The target was the PRC barrel domain of ribosome maturation factor RimM from Pseudomonas fluorescens.

Target sequence: TDGEYYWYQLEGLKVIDQLGQLFGKIDHLLETGANDVMVVKPCAGSLDDRERLLPYTKQCVLAVDLEAGEMKVEWDADF

Starting nanobody, numbered sequentially along the chain: EVQLLESGGGLVQPGGSLRLSCAASGFTSDDYFDSWVRQAPGKGPEWVSGIDSKGGNTYYADSVKGRFTISRDNSKNTLYLQMNSLRAEDTAVYYCAKWDFDDYSAGWFPYRGQGTLVTVSS

This is the structural model for those sequences.
């Protein structure tokens, strides 16, 4: 809840956008120098079967709930 | 003004190769993540490959690993995607995208161009 997590803690979390749409689960992160990028792969119940890249930034990541296994994001599903 | 222009698409037989280019202009930041995204008919956009500006690290979606190679020529401000061993499922409009993680005033969405069509068909 303090906004800083190890990568292993983030892997497997369900990613849910601001509209309640499930994008999938975090498969792994990419190291880009400035900010990490989350690779989100579709899972059972997800909105579609797209693989998405989401930035691990304060603007995109609204909440992380490790107990529930979820991450809430602000992201356009069509990106 | 920021502009991205993709080129190099076309019709190719399965097993063939193409090299895509993305010419960039108007960018003032060196701290970015360049990527290729493709959109197959009837599907949403799918990430393909990425390259960072600082570490020179390259990344690939599982579906293209070993077949595609991303590269960048900083002297020409141009991003490339070398596509080998092409398959029918690679048919898509390919877009380059530039993620500027330092500029959130336009939102956190990447800039992208108009795309270049790749058709893999026998």
């Amino acid at each position: 809840t303090d906004g800083e997590y190890y990568w292993y803690q983030l892997e497997g979390l369900k990613v849910i956008d601001q509209l309640g749409q499930l994008f999938g689960k975090i498969d792994h992160l990419l190291e880009t120098g400035a900010n990490d990028v989350m690779v989100v792969k579709p899972c059972a119940g997800s909105l579609d079967d797209r693989e998405r890249l989401l930035p691990y930034t304060k603007q995109c990541v609204l909440a992380v709930d490790l107990e529930a296994g979820e991450m809430k994001v602000e992201w356009d599903a069509d990106f | 003004e920021v502009q991205l222009l993709e080129s190099g698409g076309g019709l190719v037989q399965p097993g063939g190769s193409l090299r895509l280019s993305c010419a960039a202009s108007g960018f003032t930041s060196d701290d970015y993540f360049d990527s290729w995204v493709r959109q197959a008919p009837g599907k949403g956009p799918e990430w393909v490959s990425g390259i960072d500006s600082k570490g020179g690290n390259t990344y690939y979606a599982d579906s293209v690993k070993g077949r595609f190679t991303i590269s960048r020529d900083n002297s020409k401000n141009t991003l490339y995607l070398q596509m080998n061993s092409l398959r029918a499922e690679d048919t898509a409009v390919y877009y380059c995208a530039k993620w500027d993680f330092d500029d959130y005033s336009a939102g956190w969405f990447p800039y992208r161009g108009q795309g270049t069509l790749v058709t893999v068909s026998s």

All structures and changes in binding described here were computed predictions, not laboratory measurements.

For the D31N variant, the predicted strength of binding persisted. Asp31 in the binder's CDR1 had rested against target Ala34, whereas the neutral Asn only grazed Ala34 and Asn35. Binder Phe33 reached target Leu53 and binder Asn57 engaged target Glu31, with no net benefit. The starting design remained the current lead.

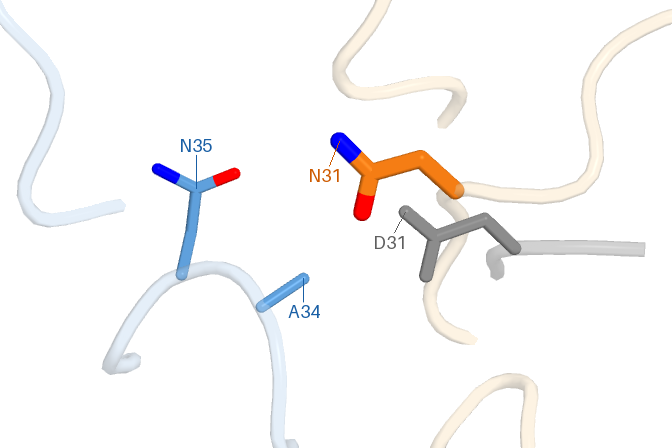
D31N is shown with the old side chain in gray, the new one in orange, and target Ala34 and Asn35 in blue. Throughout, dashed lines are the polar contacts of just the one model drawn; the text goes by what most predictions agree on, which may be fewer bonds.

In the W99F variant, modelled recognition of the target was intact. Trp99 in CDR3 had lain against target Leu53, Pro55 and Trp75. The smaller Phe could plausibly suit that hydrophobic patch, but the variant could not be placed reliably, and it was not kept.

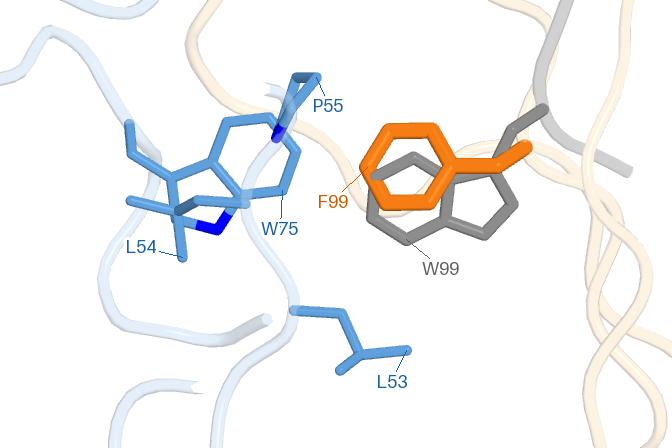
W99F is shown with target Leu53, Leu54, Pro55 and Trp75.

Following D52H, the target was expected to be bound less well than by the current lead. Asp52 in CDR2 had sat against target Thr32. A bulkier ring may fit poorly beside that loop, although the modelled complex was too uncertain to confirm this.

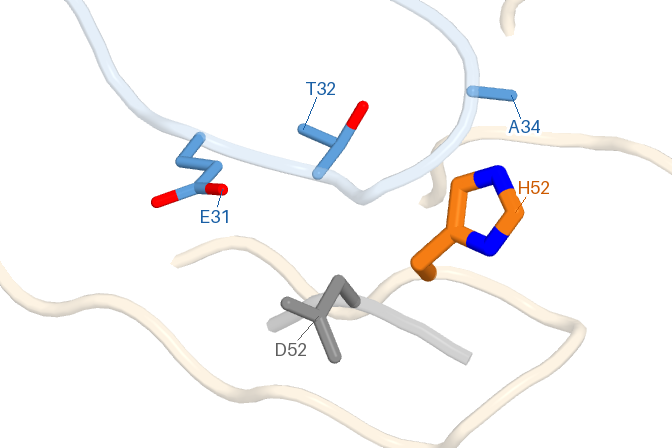
D52H is shown with target Glu31, Thr32 and Ala34.

For the A106G variant, the interface was predicted to bind better. Ala106 in CDR3 had made no lasting contact, and Gly only brushed target Gln59. Elsewhere, binder Phe33 gained target Leu53, binder Tyr59 gained target Thr32, and binder Asp52 hydrogen-bonded to the backbone of target Gly33, while binder Phe101 left target Asn35. Glycine's flexibility may have let the nanobody settle differently. This variant became the current lead.

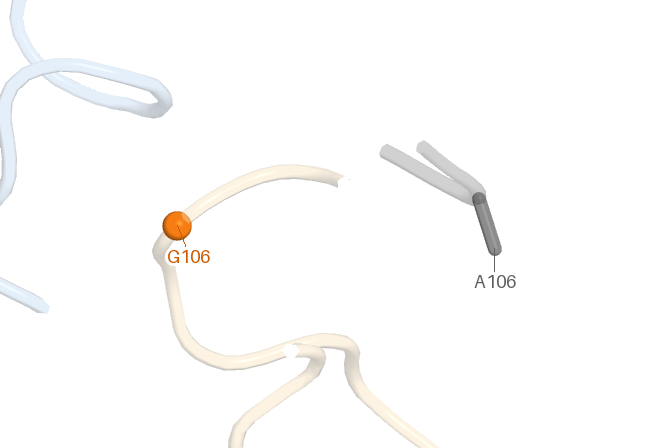
A106G is shown with the old binder laid onto the new pose and no target residue near enough to draw.

For the W108S variant, the computed strength of binding probably shrank. In the current lead, CDR3 Trp108 leaned on target Asn35. Ser instead met target Gln59 and hydrogen-bonded to the backbone of Glu74. The nanobody shifted and, despite new framework contacts, lost those gained with A106G, which may explain the likely decline.

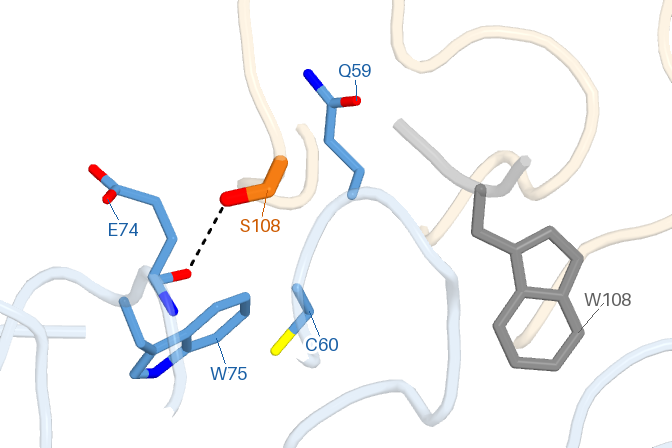
W108S is shown with target Gln59, Cys60, Glu74 and Trp75, the old binder laid onto the new pose.

In the W108V variant, predicted recognition was on a par with the current lead. Val traded target Asn35 for Pro55, a reasonable partner for a small nonpolar side chain. Framework contacts rearranged around target Arg50, and binder Asp52 and Tyr59 lost their recent gains. The mutation was not adopted in this round.

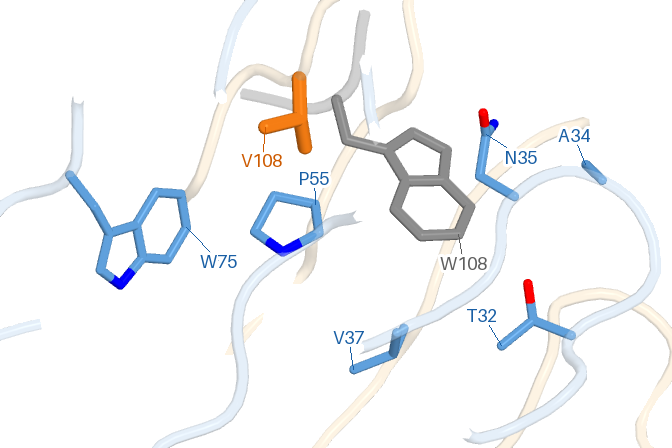
W108V is shown with target residues including Asn35, Val37, Pro55 and Trp75.

Following W108F, the target was expected to be bound about as well as by the current lead. In a shifted pose, Phe lay against target Pro55 and Trp75, and its backbone hydrogen-bonded to Gln59. Losses elsewhere, including the contact of binder Pro110 with target Trp75, may have offset this. The lead stood.

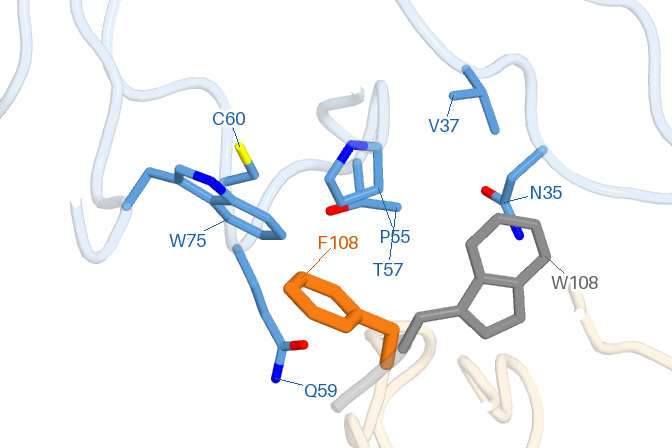
W108F is shown with target residues including Asn35, Pro55, Gln59 and Trp75.

For the F33Y variant, the interface was predicted to bind far worse. Phe33 in CDR1 had nestled among target Thr32, Val37 and Leu53. No dependable arrangement emerged for Tyr. Since it adds only a hydroxyl, the likely cause was crowding or burial of a polar group in a largely nonpolar site.

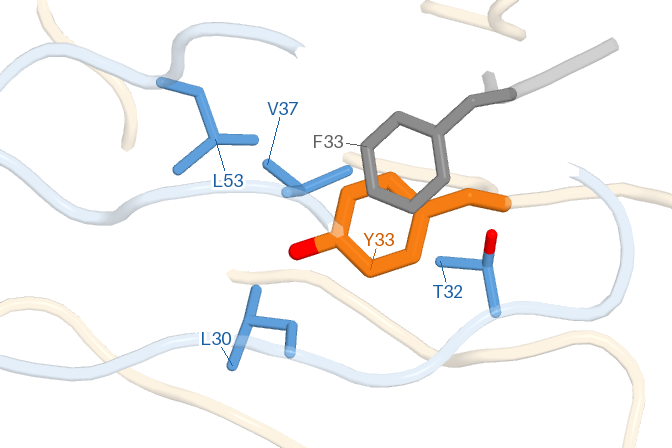
F33Y is shown with target Leu30, Thr32, Val37 and Leu53.

For the D34E+G55R+W99L+W108V variant, the predicted strength of binding grew greatly. In CDR1, Glu34 had no stable target contact, like Asp before it. In CDR2, Arg55 pressed on target Gly33, which Gly55 had only skimmed. In CDR3, Leu99 kept target Val37 and Trp75 but gave up Leu53, Leu54 and Pro55, while position 108 moved from target Asn35 to Pro55. Binder Phe101 regained target Asn35, and binder Arg112 hydrogen-bonded to the backbone of target Asp78.

Replacing both tryptophans with compact aliphatic residues may have improved the fit of CDR3, but W108V alone had been neutral and no single mutation could be credited. All four entered the current lead.

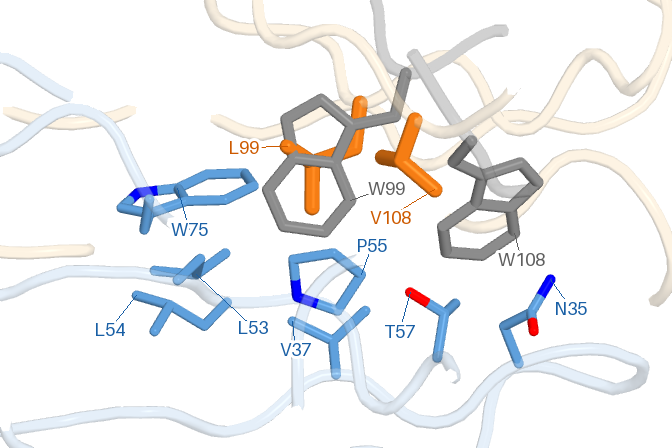
W99L+W108V is shown with target residues including Asn35, Val37, Leu53, Pro55 and Trp75.

In the D31Y variant, modelled recognition was essentially unchanged. Binder Asp31 had been at the edge of contact with target Ala34 and Asn35, whereas Tyr covered Ala34 and hydrogen-bonded to Thr32. Neither this nor new hydrogen bonds from binder Lys54 and Gly107 brought an advantage, so Asp stayed.

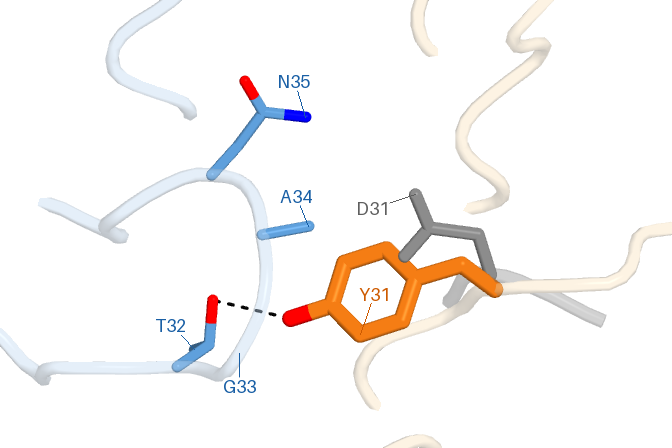
D31Y is shown with target Thr32, Gly33, Ala34 and Asn35.

Following G107K, the target was expected to be bound better than by the current lead. Gly107 in CDR3 had scarcely reached target Gln59, while Lys lay against it, with no contact changes elsewhere. A long side chain with a charged tip probably suited this polar loop residue. The mutation was carried forward.

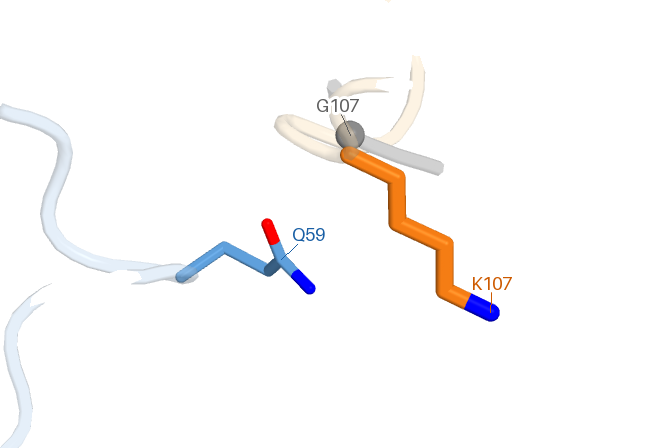
G107K is shown with target Gln59.

For the D31N variant of this new lead, the interface was predicted to bind far worse. Locally, position 31 lost only a faint touch on target Asn35. Farther away, binder Phe33 left target Val37, binder Leu99 left target Trp75, and binder Phe101 moved from target Pro55 to Ala34 and Val37. Disturbed hydrophobic packing may account for the drop, but the contacts did not explain why a previously neutral mutation now had this effect.

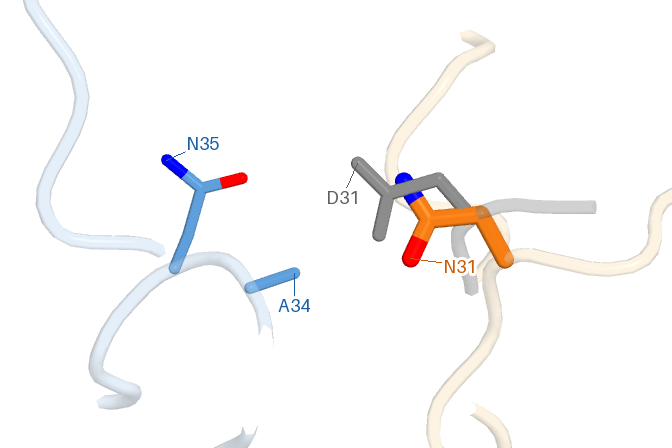
D31N is shown with target Ala34 and Asn35.

For the P110A variant, the computed strength of binding shrank. Ala110 in CDR3 touched target Trp75 and Phe79, as Pro had. Binder Phe33 lost target Leu53, although the backbone of binder Lys107 gained a hydrogen bond to target Gln59. Proline's rigid ring may have supported the loop's shape in a way that Ala could not.

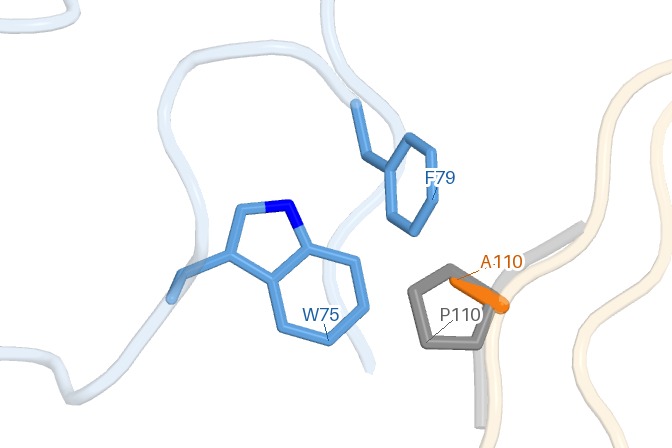
P110A is shown with target Trp75 and Phe79.

In the F101Y variant, predicted recognition was intact. Phe101 in CDR3 had contacted target Asn35, Pro55 and Thr57, while Tyr settled on Ala34 and Asn35. Binder Asp52 and Tyr59 regained target Gly33 and Thr32, respectively. Unlike position 33, this site apparently had room for a hydroxyl, but the current lead kept Phe.

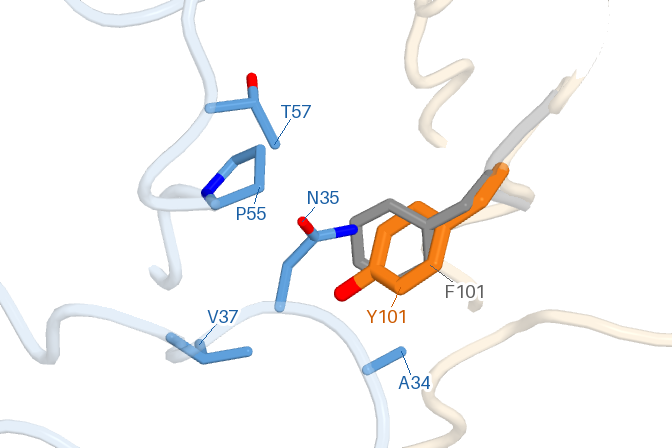
F101Y is shown with target Ala34, Asn35, Val37, Pro55 and Thr57.

Following F109K, the target was expected to be bound better than by the current lead. Phe109 in CDR3 had touched target Trp75, Asp76 and Phe79 in the starting design, but by now had no consistent partner, and Lys found none either. Binder Lys54 lost target Gly33. The contacts did not explain the gain, though added positive charge might suit this acidic domain. The variant became the current lead.

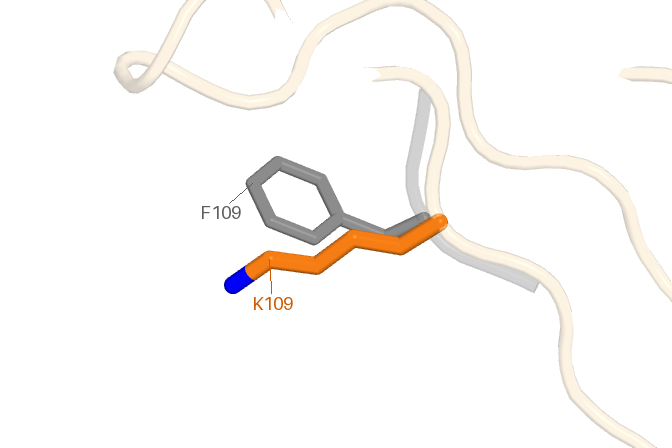
F109K is shown with no target residue near enough to draw.

For the R55G variant, the interface was predicted to bind no differently. Arg55 in CDR2 now only grazed target Thr32 and Gly33, and Gly still brushed Gly33. Binder Asp52 hydrogen-bonded to the backbone of target Gly33, and binder Lys54 met target Ala34. The Arg side chain seemed dispensable here, but the lead was unchanged.

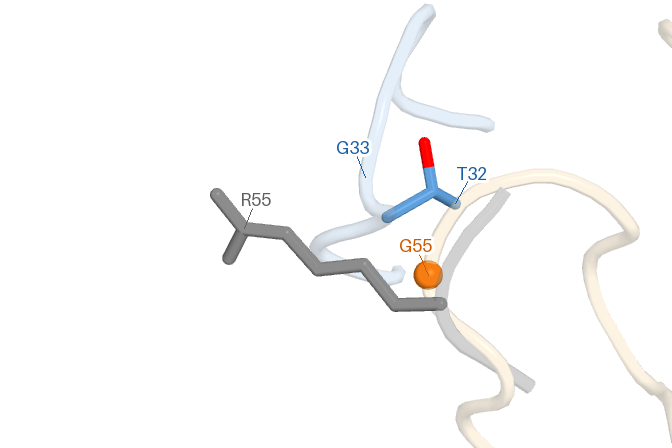
R55G is shown with target Thr32 and Gly33.

The best design overall carried D34E+G55R+W99L+A106G+G107K+W108V+F109K. It had a confidently modelled interface and was predicted to bind far better than the starting nanobody.

Final sequence: EVQLLESGGGLVQPGGSLRLSCAASGFTSDDYFESWVRQAPGKGPEWVSGIDSKRGNTYYADSVKGRFTISRDNSKNTLYLQMNSLRAEDTAVYYCAKLDFDDYSGKVKPYRGQGTLVTVSS

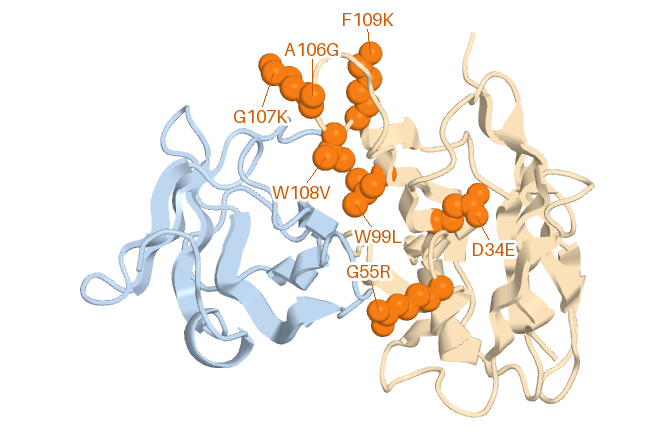
The whole final complex is shown with the target in pale blue, the binder in pale orange, and side chains that differ from the start as orange spheres.

The predictions favored a binder that covered the target's hydrophobic strand residues with aromatic side chains. Binder Phe33 lay on target Leu30, Val37 and Leu53, framework Trp47 on target Leu30, Val39 and Leu53, and binder Tyr59 on target Leu30 through Thr32, with the small binder Asp52 beside Thr32. Framework Pro45, Glu46 and Arg112 extended the interface to the target loops around Arg50 and Phe79, although these three, like Trp47 and Tyr59, were never varied.

In CDR3, the favored arrangement paired compact Leu99 and Val108 against target Val37, Trp75 and Pro55, with Phe or Tyr at binder position 101 and Pro110 against target Trp75 and Phe79. It also included a flexible Gly106, a long Lys107 able to reach target Gln59, and Lys instead of an unengaged Phe at 109.

The predictions argued against Tyr at binder position 33, His at 52, Ala at 110, probably Ser at 108, and Asn at 31 in the later background. Extra contacts alone did not ensure better predicted binding, and a mutation tolerated in one lead was not necessarily tolerated in another.